# Substitutions in a minibinder against the human AIDA C2 domain

The target was the C2 Aida-type domain of human Axin interactor, dorsalization-associated protein: LPRLPSEPGMTLLTIRIEKIGLKDAGQCIDPYITVSVKDLNGIDLTPVQDTPVASRKEDTYVHFNVDIELQKHVEKLTKGAAIFFEFKHYKPKKRFTSTKCFAFMEMDEIKPGPIVIELYKKPTDFKRKKLQLLTKKPLYLHLHQTLH

The starting design was a minibinder of 94 residues: MELIKSLFGEVNVNILDKDGNVADEFLYDLVKDKIFGLDEPEAKKMKPIVDKAMEDYFKKNPEALNRLRVVAYVPVIIDGKPYTLQMQITRRPQ

Let's begin with the site. The binder's Asp24 and Glu25 formed salt bridges with a basic patch on the target, made of Lys91, Lys94 and Lys122. The binder's Leu27 rested on target Phe96, its Leu16 and Val22 on target Pro123, and its Val71 on target Phe126. Its Arg69 paired with target Asp44 while lying near target Lys38.

All the structures and binding effects here came from computation, not measurement.

## 1. p.Gly20Met and p.Phe26Ile

Were the binder to take on p.Gly20Met and p.Phe26Ile, the predicted result would be essentially no change in binding. Loop position 20 only grazed target Pro123 and Lys130, before and after, as did strand position 26 with target Phe96. Elsewhere, the binder's Asn14 and Phe36 gained packing, while its Lys34 approached the similarly charged target Arg95. The starting design stayed.

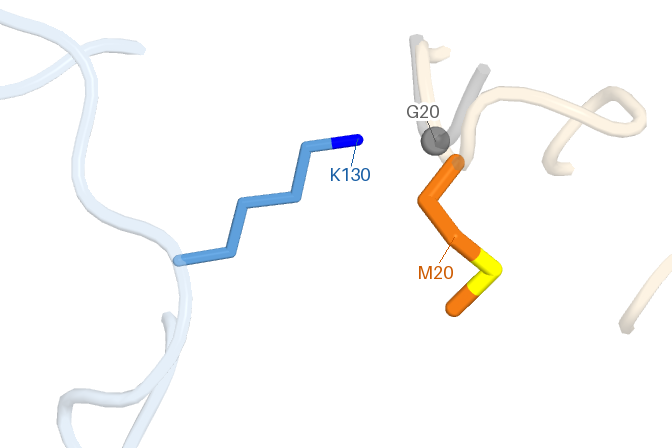
The binder's p.Gly20Met near target Lys130, with the old residue gray, the new side chain orange and the target blue. Each close-up shows one of several predicted models, with close polar atoms joined by dashes; the text goes by what most predictions agree on, which may be fewer bonds.

## 2. p.Val71Thr

Note that p.Val71Thr was expected to strengthen the complex slightly. On the binder's fourth strand, valine and threonine both rested against target Phe126. Threonine keeps the branched shape but exchanges a methyl for a hydroxyl, which perhaps suited partly polar surroundings, although no new hydrogen bond appeared. This became the best design so far.

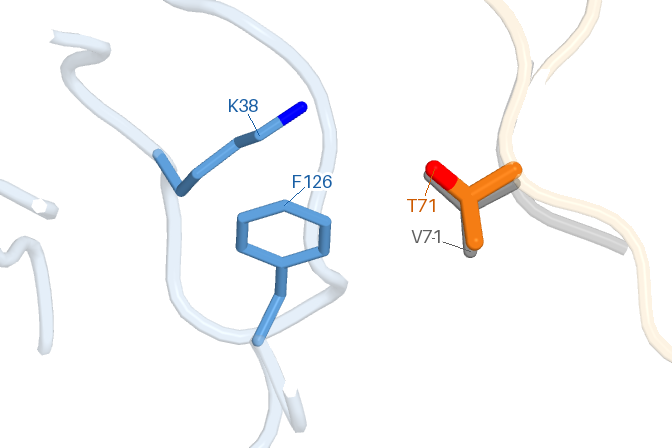
The binder's p.Val71Thr with target Lys38 and Phe126.

## 3. p.Asn21Ser

With p.Asn21Ser in place, predicted binding fell. This loop residue made only glancing contact with target Gln132 in either form. Serine is shorter and offers fewer hydrogen-bonding options, but the contacts did not explain the loss. The binder kept Asn21.

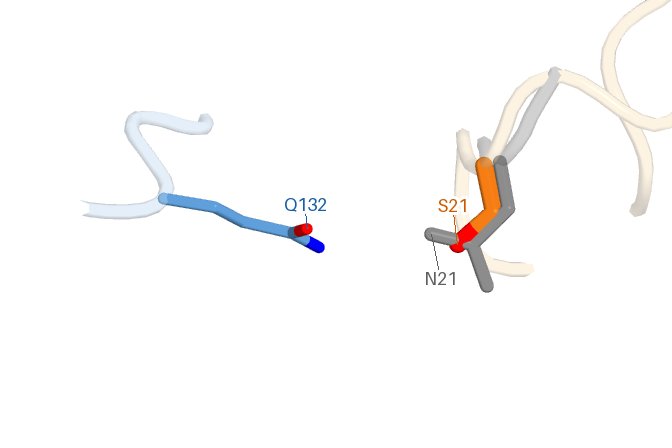
The binder's p.Asn21Ser beside target Gln132.

## 4. p.Leu38Asp

Modelled binding to the target, given p.Leu38Asp, stayed about level. You might have expected an acid to pair with target Lys94, but from this loop the aspartate merely brushed it, as the leucine had. No salt bridge formed, and the substitution was set aside.

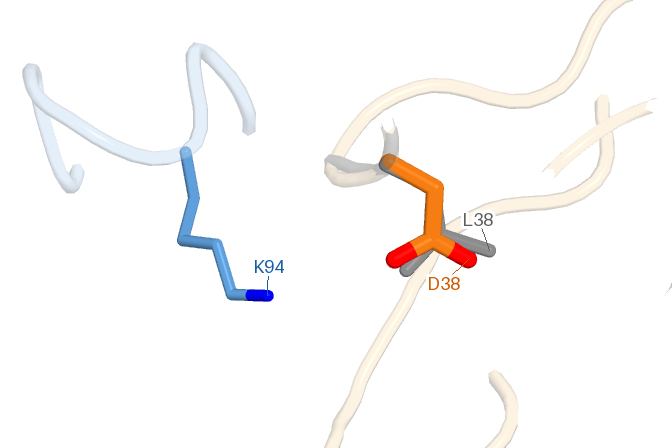
The binder's p.Leu38Asp beside target Lys94.

## 5. p.Thr71Phe

According to the prediction, p.Thr71Phe probably left the binder holding the target less tightly. Phenylalanine lay against target Phe126, just as threonine had, and the binder's Arg69 was no longer close to target Lys88. Neither observation explained the loss, though a bulky ring may have fitted this strand position less well than a small branched side chain. Thr71 stayed.

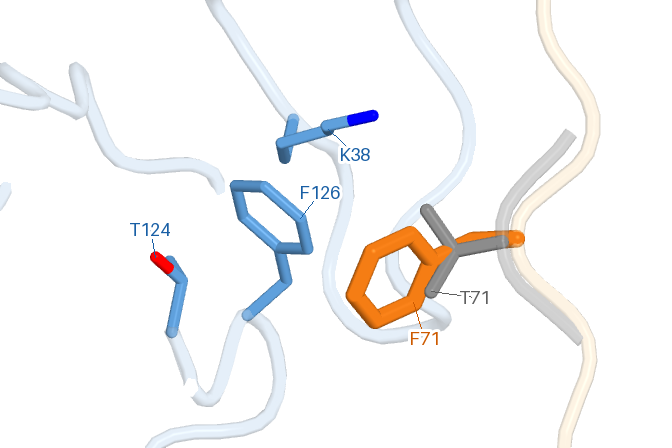
The binder's p.Thr71Phe with target Lys38, Thr124 and Phe126.

## 6. p.Phe36Glu and p.Arg69Met

With p.Phe36Glu and p.Arg69Met, the computed association seemed to deteriorate slightly. On the binder's third strand, Phe36 had leaned on target Phe96, whereas glutamate only skimmed that ring and target Arg95. On the fourth strand, Arg69 had touched target Val48 and sat near target Lys38 and Lys88; methionine met target Phe126 instead.

Lost aromatic packing may have outweighed relief from charge repulsion, but this variant could not separate the two. Neither substitution was kept.

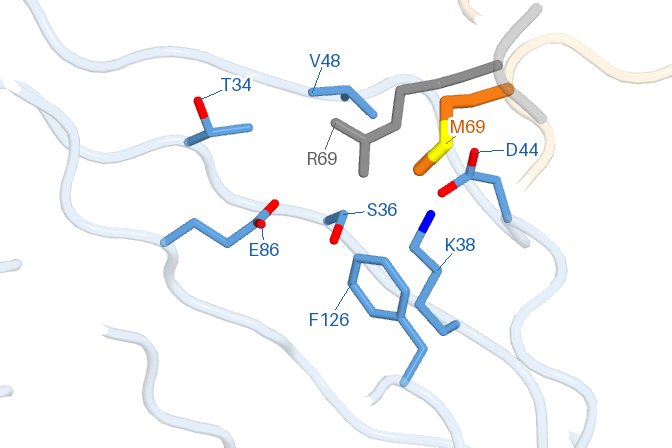
The binder's p.Arg69Met among target residues including Lys38, Asp44, Val48 and Phe126.

## 7. p.Arg69Asn

Were the binder to take on p.Arg69Asn, the predicted result would be an improvement in binding. Arginine had packed against target Val48 while holding a positive charge near target Lys38 and Lys88. The short, neutral asparagine made only light contact with target Asp44 and Val48.

The likely gain was reduced repulsion. Methionine had removed the same charge, but its accompanying substitution may have masked any benefit. Asn69 joined Thr71 in the best design so far.

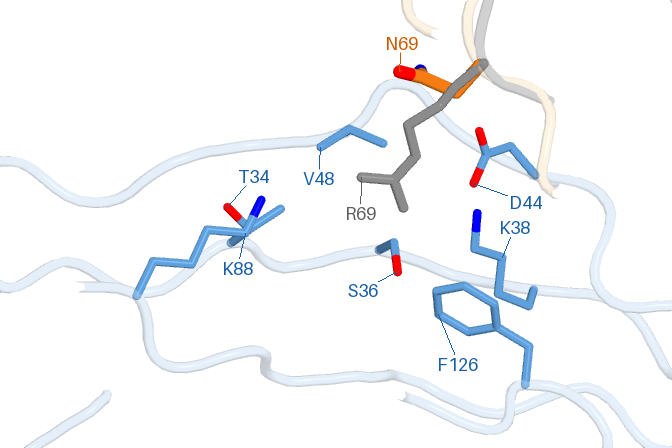
The binder's p.Arg69Asn among target residues including Lys38, Asp44, Val48 and Lys88.

## 8. p.Met54Leu and p.Met87Leu

Together, p.Met54Leu and p.Met87Leu were expected to leave the complex about as strong as before. Neither position, in the binder's second helix and fifth strand respectively, touched the target consistently with either side chain. Elsewhere, binder Asn21 lost a hydrogen bond to target Gln132 and binder Thr71 came off target Phe126, at no evident cost. Both methionines stayed.

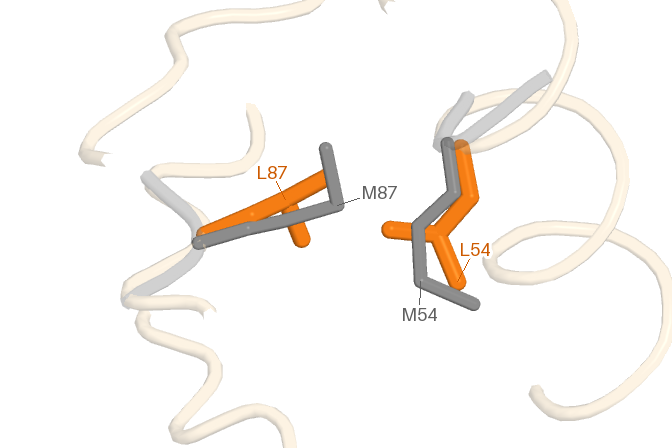
The binder's p.Met54Leu and p.Met87Leu, with no target residue near enough to draw.

## 9. p.Phe36Tyr and p.Gln88Arg

With p.Phe36Tyr and p.Gln88Arg in place, predicted binding rose slightly. In the best design so far, binder Phe36 had only skirted target Lys94, Arg95 and Phe96; tyrosine settled against the last two. On the binder's fifth strand, Gln88 had scarcely reached target Glu86, Thr124 and Phe126; arginine made a salt bridge with Glu86 and lay against Phe126.

Arginine's length and charge plausibly suited an acid beside an aromatic ring, but neither substitution could take the credit alone. Both were carried forward.

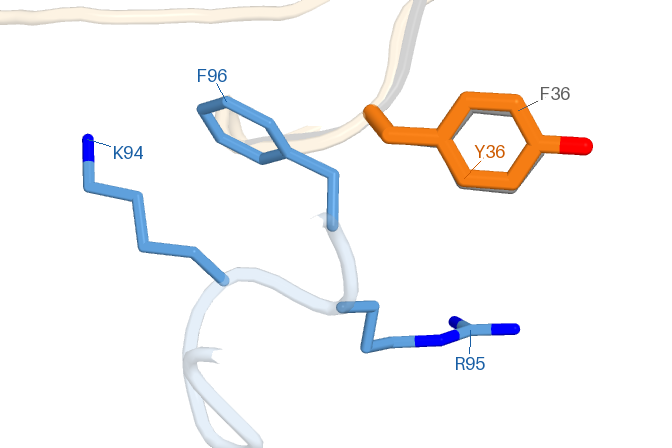
The binder's p.Phe36Tyr with target Lys94, Arg95 and Phe96.

## 10. p.Asn14Ile and p.Asn21Ser

Computed binding, given p.Asn14Ile and p.Asn21Ser, dropped. On the first strand, isoleucine turned a faint contact with target Pro123 into packing, and binder Gln86 also reached that proline. Serine, however, lost the asparagine's hydrogen bond to target Gln132. Binder Val22 also left target Lys122 and Pro123, and binder Glu25 lost its salt bridge with target Lys91.

Serine had been unfavorable alone, so it probably contributed, while isoleucine's part remained unclear. Neither was kept.

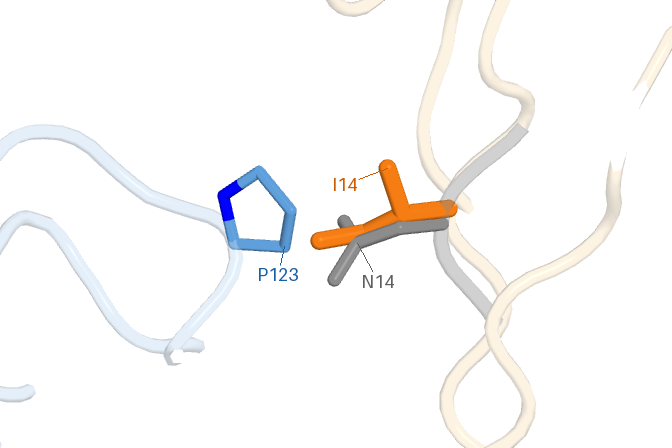
The binder's p.Asn14Ile beside target Pro123.

## 11. p.Tyr36Leu

In the model, p.Tyr36Leu probably left the binder holding the target about as tightly. Tyrosine had covered target Arg95 and Phe96, and leucine retained only Phe96. This suggested that hydrophobic contact with that ring was sufficient here, even without an aromatic side chain. Tyr36 stayed.

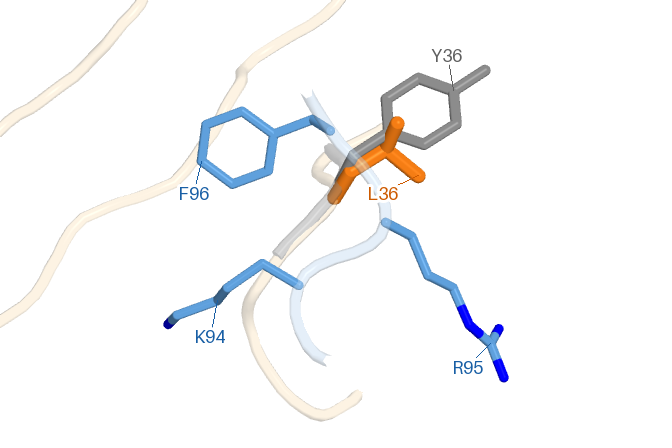
The binder's p.Tyr36Leu with target Lys94, Arg95 and Phe96.

## 12. p.Arg67Trp

With p.Arg67Trp, the predicted association seemed to hold. Both side chains reached from a binder loop to rest on target Ile43. Arginine's hydrocarbon stem and tryptophan's ring can each supply nonpolar surface, which may be why they performed alike. Arg67 was retained.

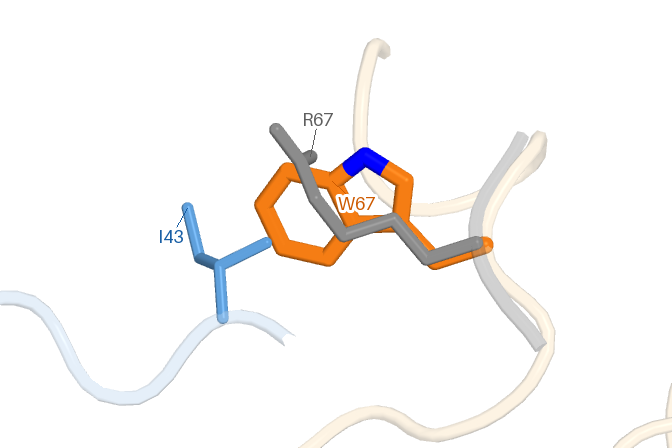
The binder's p.Arg67Trp beside target Ile43.

## 13. p.Phe26Leu

Were the binder to take on p.Phe26Leu, the expected result would be little change in binding. Either residue sat at the fringe of target Phe96, as isoleucine had earlier, so this strand position looked peripheral. Binder Asn14 gained packing against target Pro123, while binder Tyr36 lost its packing against target Phe96. Phe26 stayed.

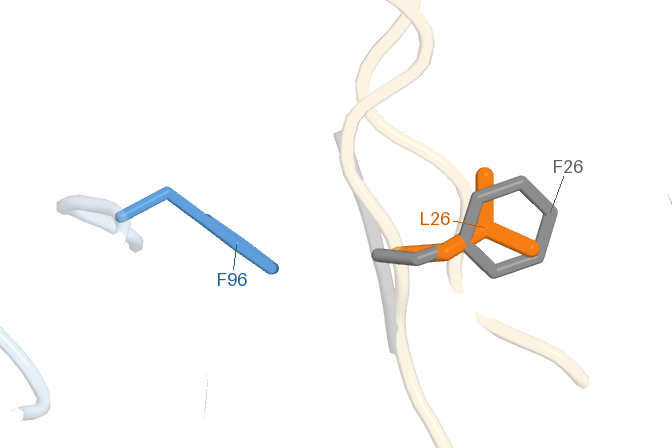
The binder's p.Phe26Leu beside target Phe96.

## 14. p.Leu16Ile and p.Met54Leu

Note that p.Leu16Ile with p.Met54Leu was expected to leave the complex's strength largely unchanged. On the first strand, isoleucine took over leucine's contact with target Pro123, while helix position 54 still had no lasting target partner. Binder Asn21 lost its hydrogen bond to target Gln132. The pair was not adopted.

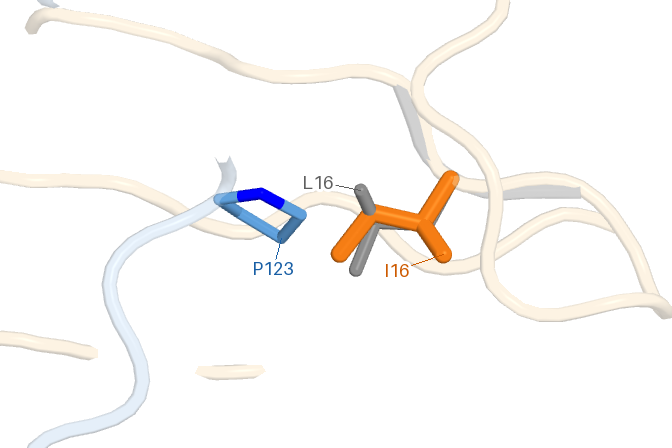
The binder's p.Leu16Ile beside target Pro123.

## 15. p.Leu16Ile

With p.Leu16Ile alone in place, modelled binding stayed about level. Both isomers lay against target Pro123, which apparently accepted either hydrophobic shape. The bond from binder Asn21 to target Gln132 again vanished without clear penalty, so losing it was unlikely to be the whole explanation for the serine variants. Leu16 stayed.

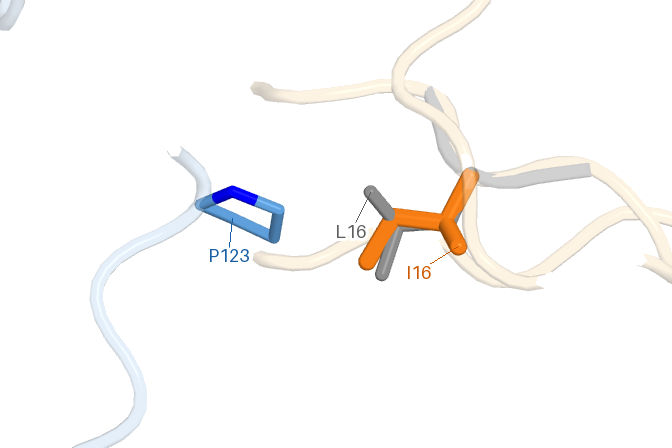
The binder's p.Leu16Ile with target Pro123.

## 16. p.Asn12Ile

Predicted binding, given p.Asn12Ile, remained roughly level. From the first strand, asparagine had grazed target Phe96 and Thr97, and isoleucine added only a faint touch on target Ser98. The extra hydrophobic surface apparently found nothing to press against, and it was not carried forward.

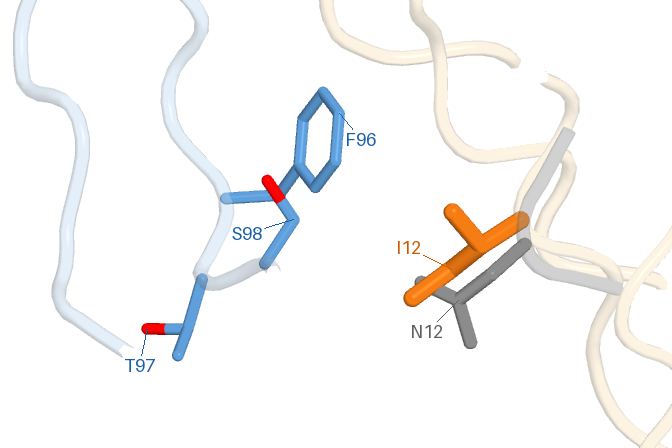
The binder's p.Asn12Ile with target Phe96, Thr97 and Ser98.

## 17. p.Val22Tyr

By the computation, p.Val22Tyr probably left the binder attached about as tightly. In this loop, valine had contacted target Lys122 and Pro123, while tyrosine kept only Lys122. Binder Asn14 gained packing against the proline, perhaps compensating. Val22 stayed.

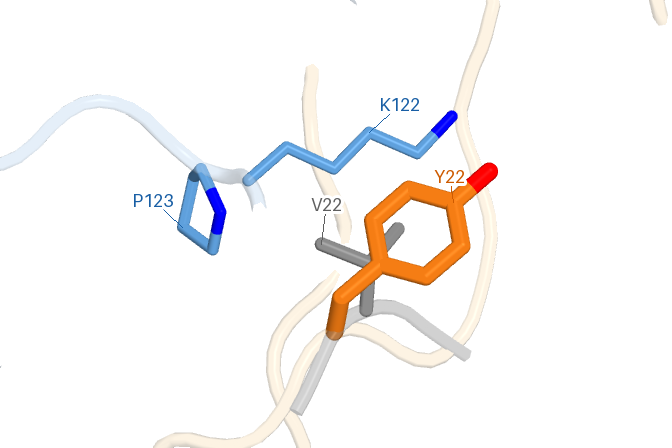
The binder's p.Val22Tyr with target Lys122 and Pro123.

## The final design and what this target wants

The best design overall carried p.Phe36Tyr, p.Arg69Asn, p.Val71Thr and p.Gln88Arg: MELIKSLFGEVNVNILDKDGNVADEFLYDLVKDKIYGLDEPEAKKMKPIVDKAMEDYFKKNPEALNRLNVTAYVPVIIDGKPYTLQMRITRRPQ

Its predicted binding was far better than that of the starting design, and its interface was modelled with confidence.

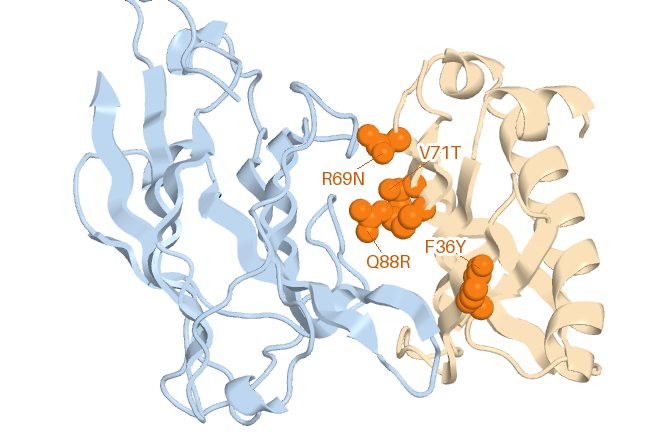
The whole final complex, with the target pale blue, the binder pale orange and the side chains that differ from the start as orange spheres.

So what should you take away? The predictions favored a design that met the target's basic patch with acids. Binder Asp24 paired with target Lys94, and binder Glu25 paired with target Lys91 and Lys122 while hydrogen-bonding to Ser98. Hydrogen bonds involving the backbone tied binder Gly37 to target Lys94 and binder Gln86 to target Thr124. These positions were never varied, so their importance was inferred from contacts alone.

Around them lay hydrophobic contacts. Target Phe96 was met by binder Leu27 and by position 36, where tyrosine or leucine served. Target Pro123 was met by binder Val22 and by leucine or isoleucine at 16, and target Ile43 accepted arginine or tryptophan at 67.

Near target Phe126, the predictions favored a small threonine at binder position 71 and careful placement of charge. Neutral Asn69 ended up hydrogen-bonded to target Asp44, whereas Arg88, which arrived together with Tyr36, had an acidic partner in target Glu86.

They disfavored arginine at 69 beside the target's lysines, phenylalanine at 71, serine in place of Asn21 and, less certainly, glutamate at 36. Most other changes at the rim of the interface or away from it left predicted binding where it was.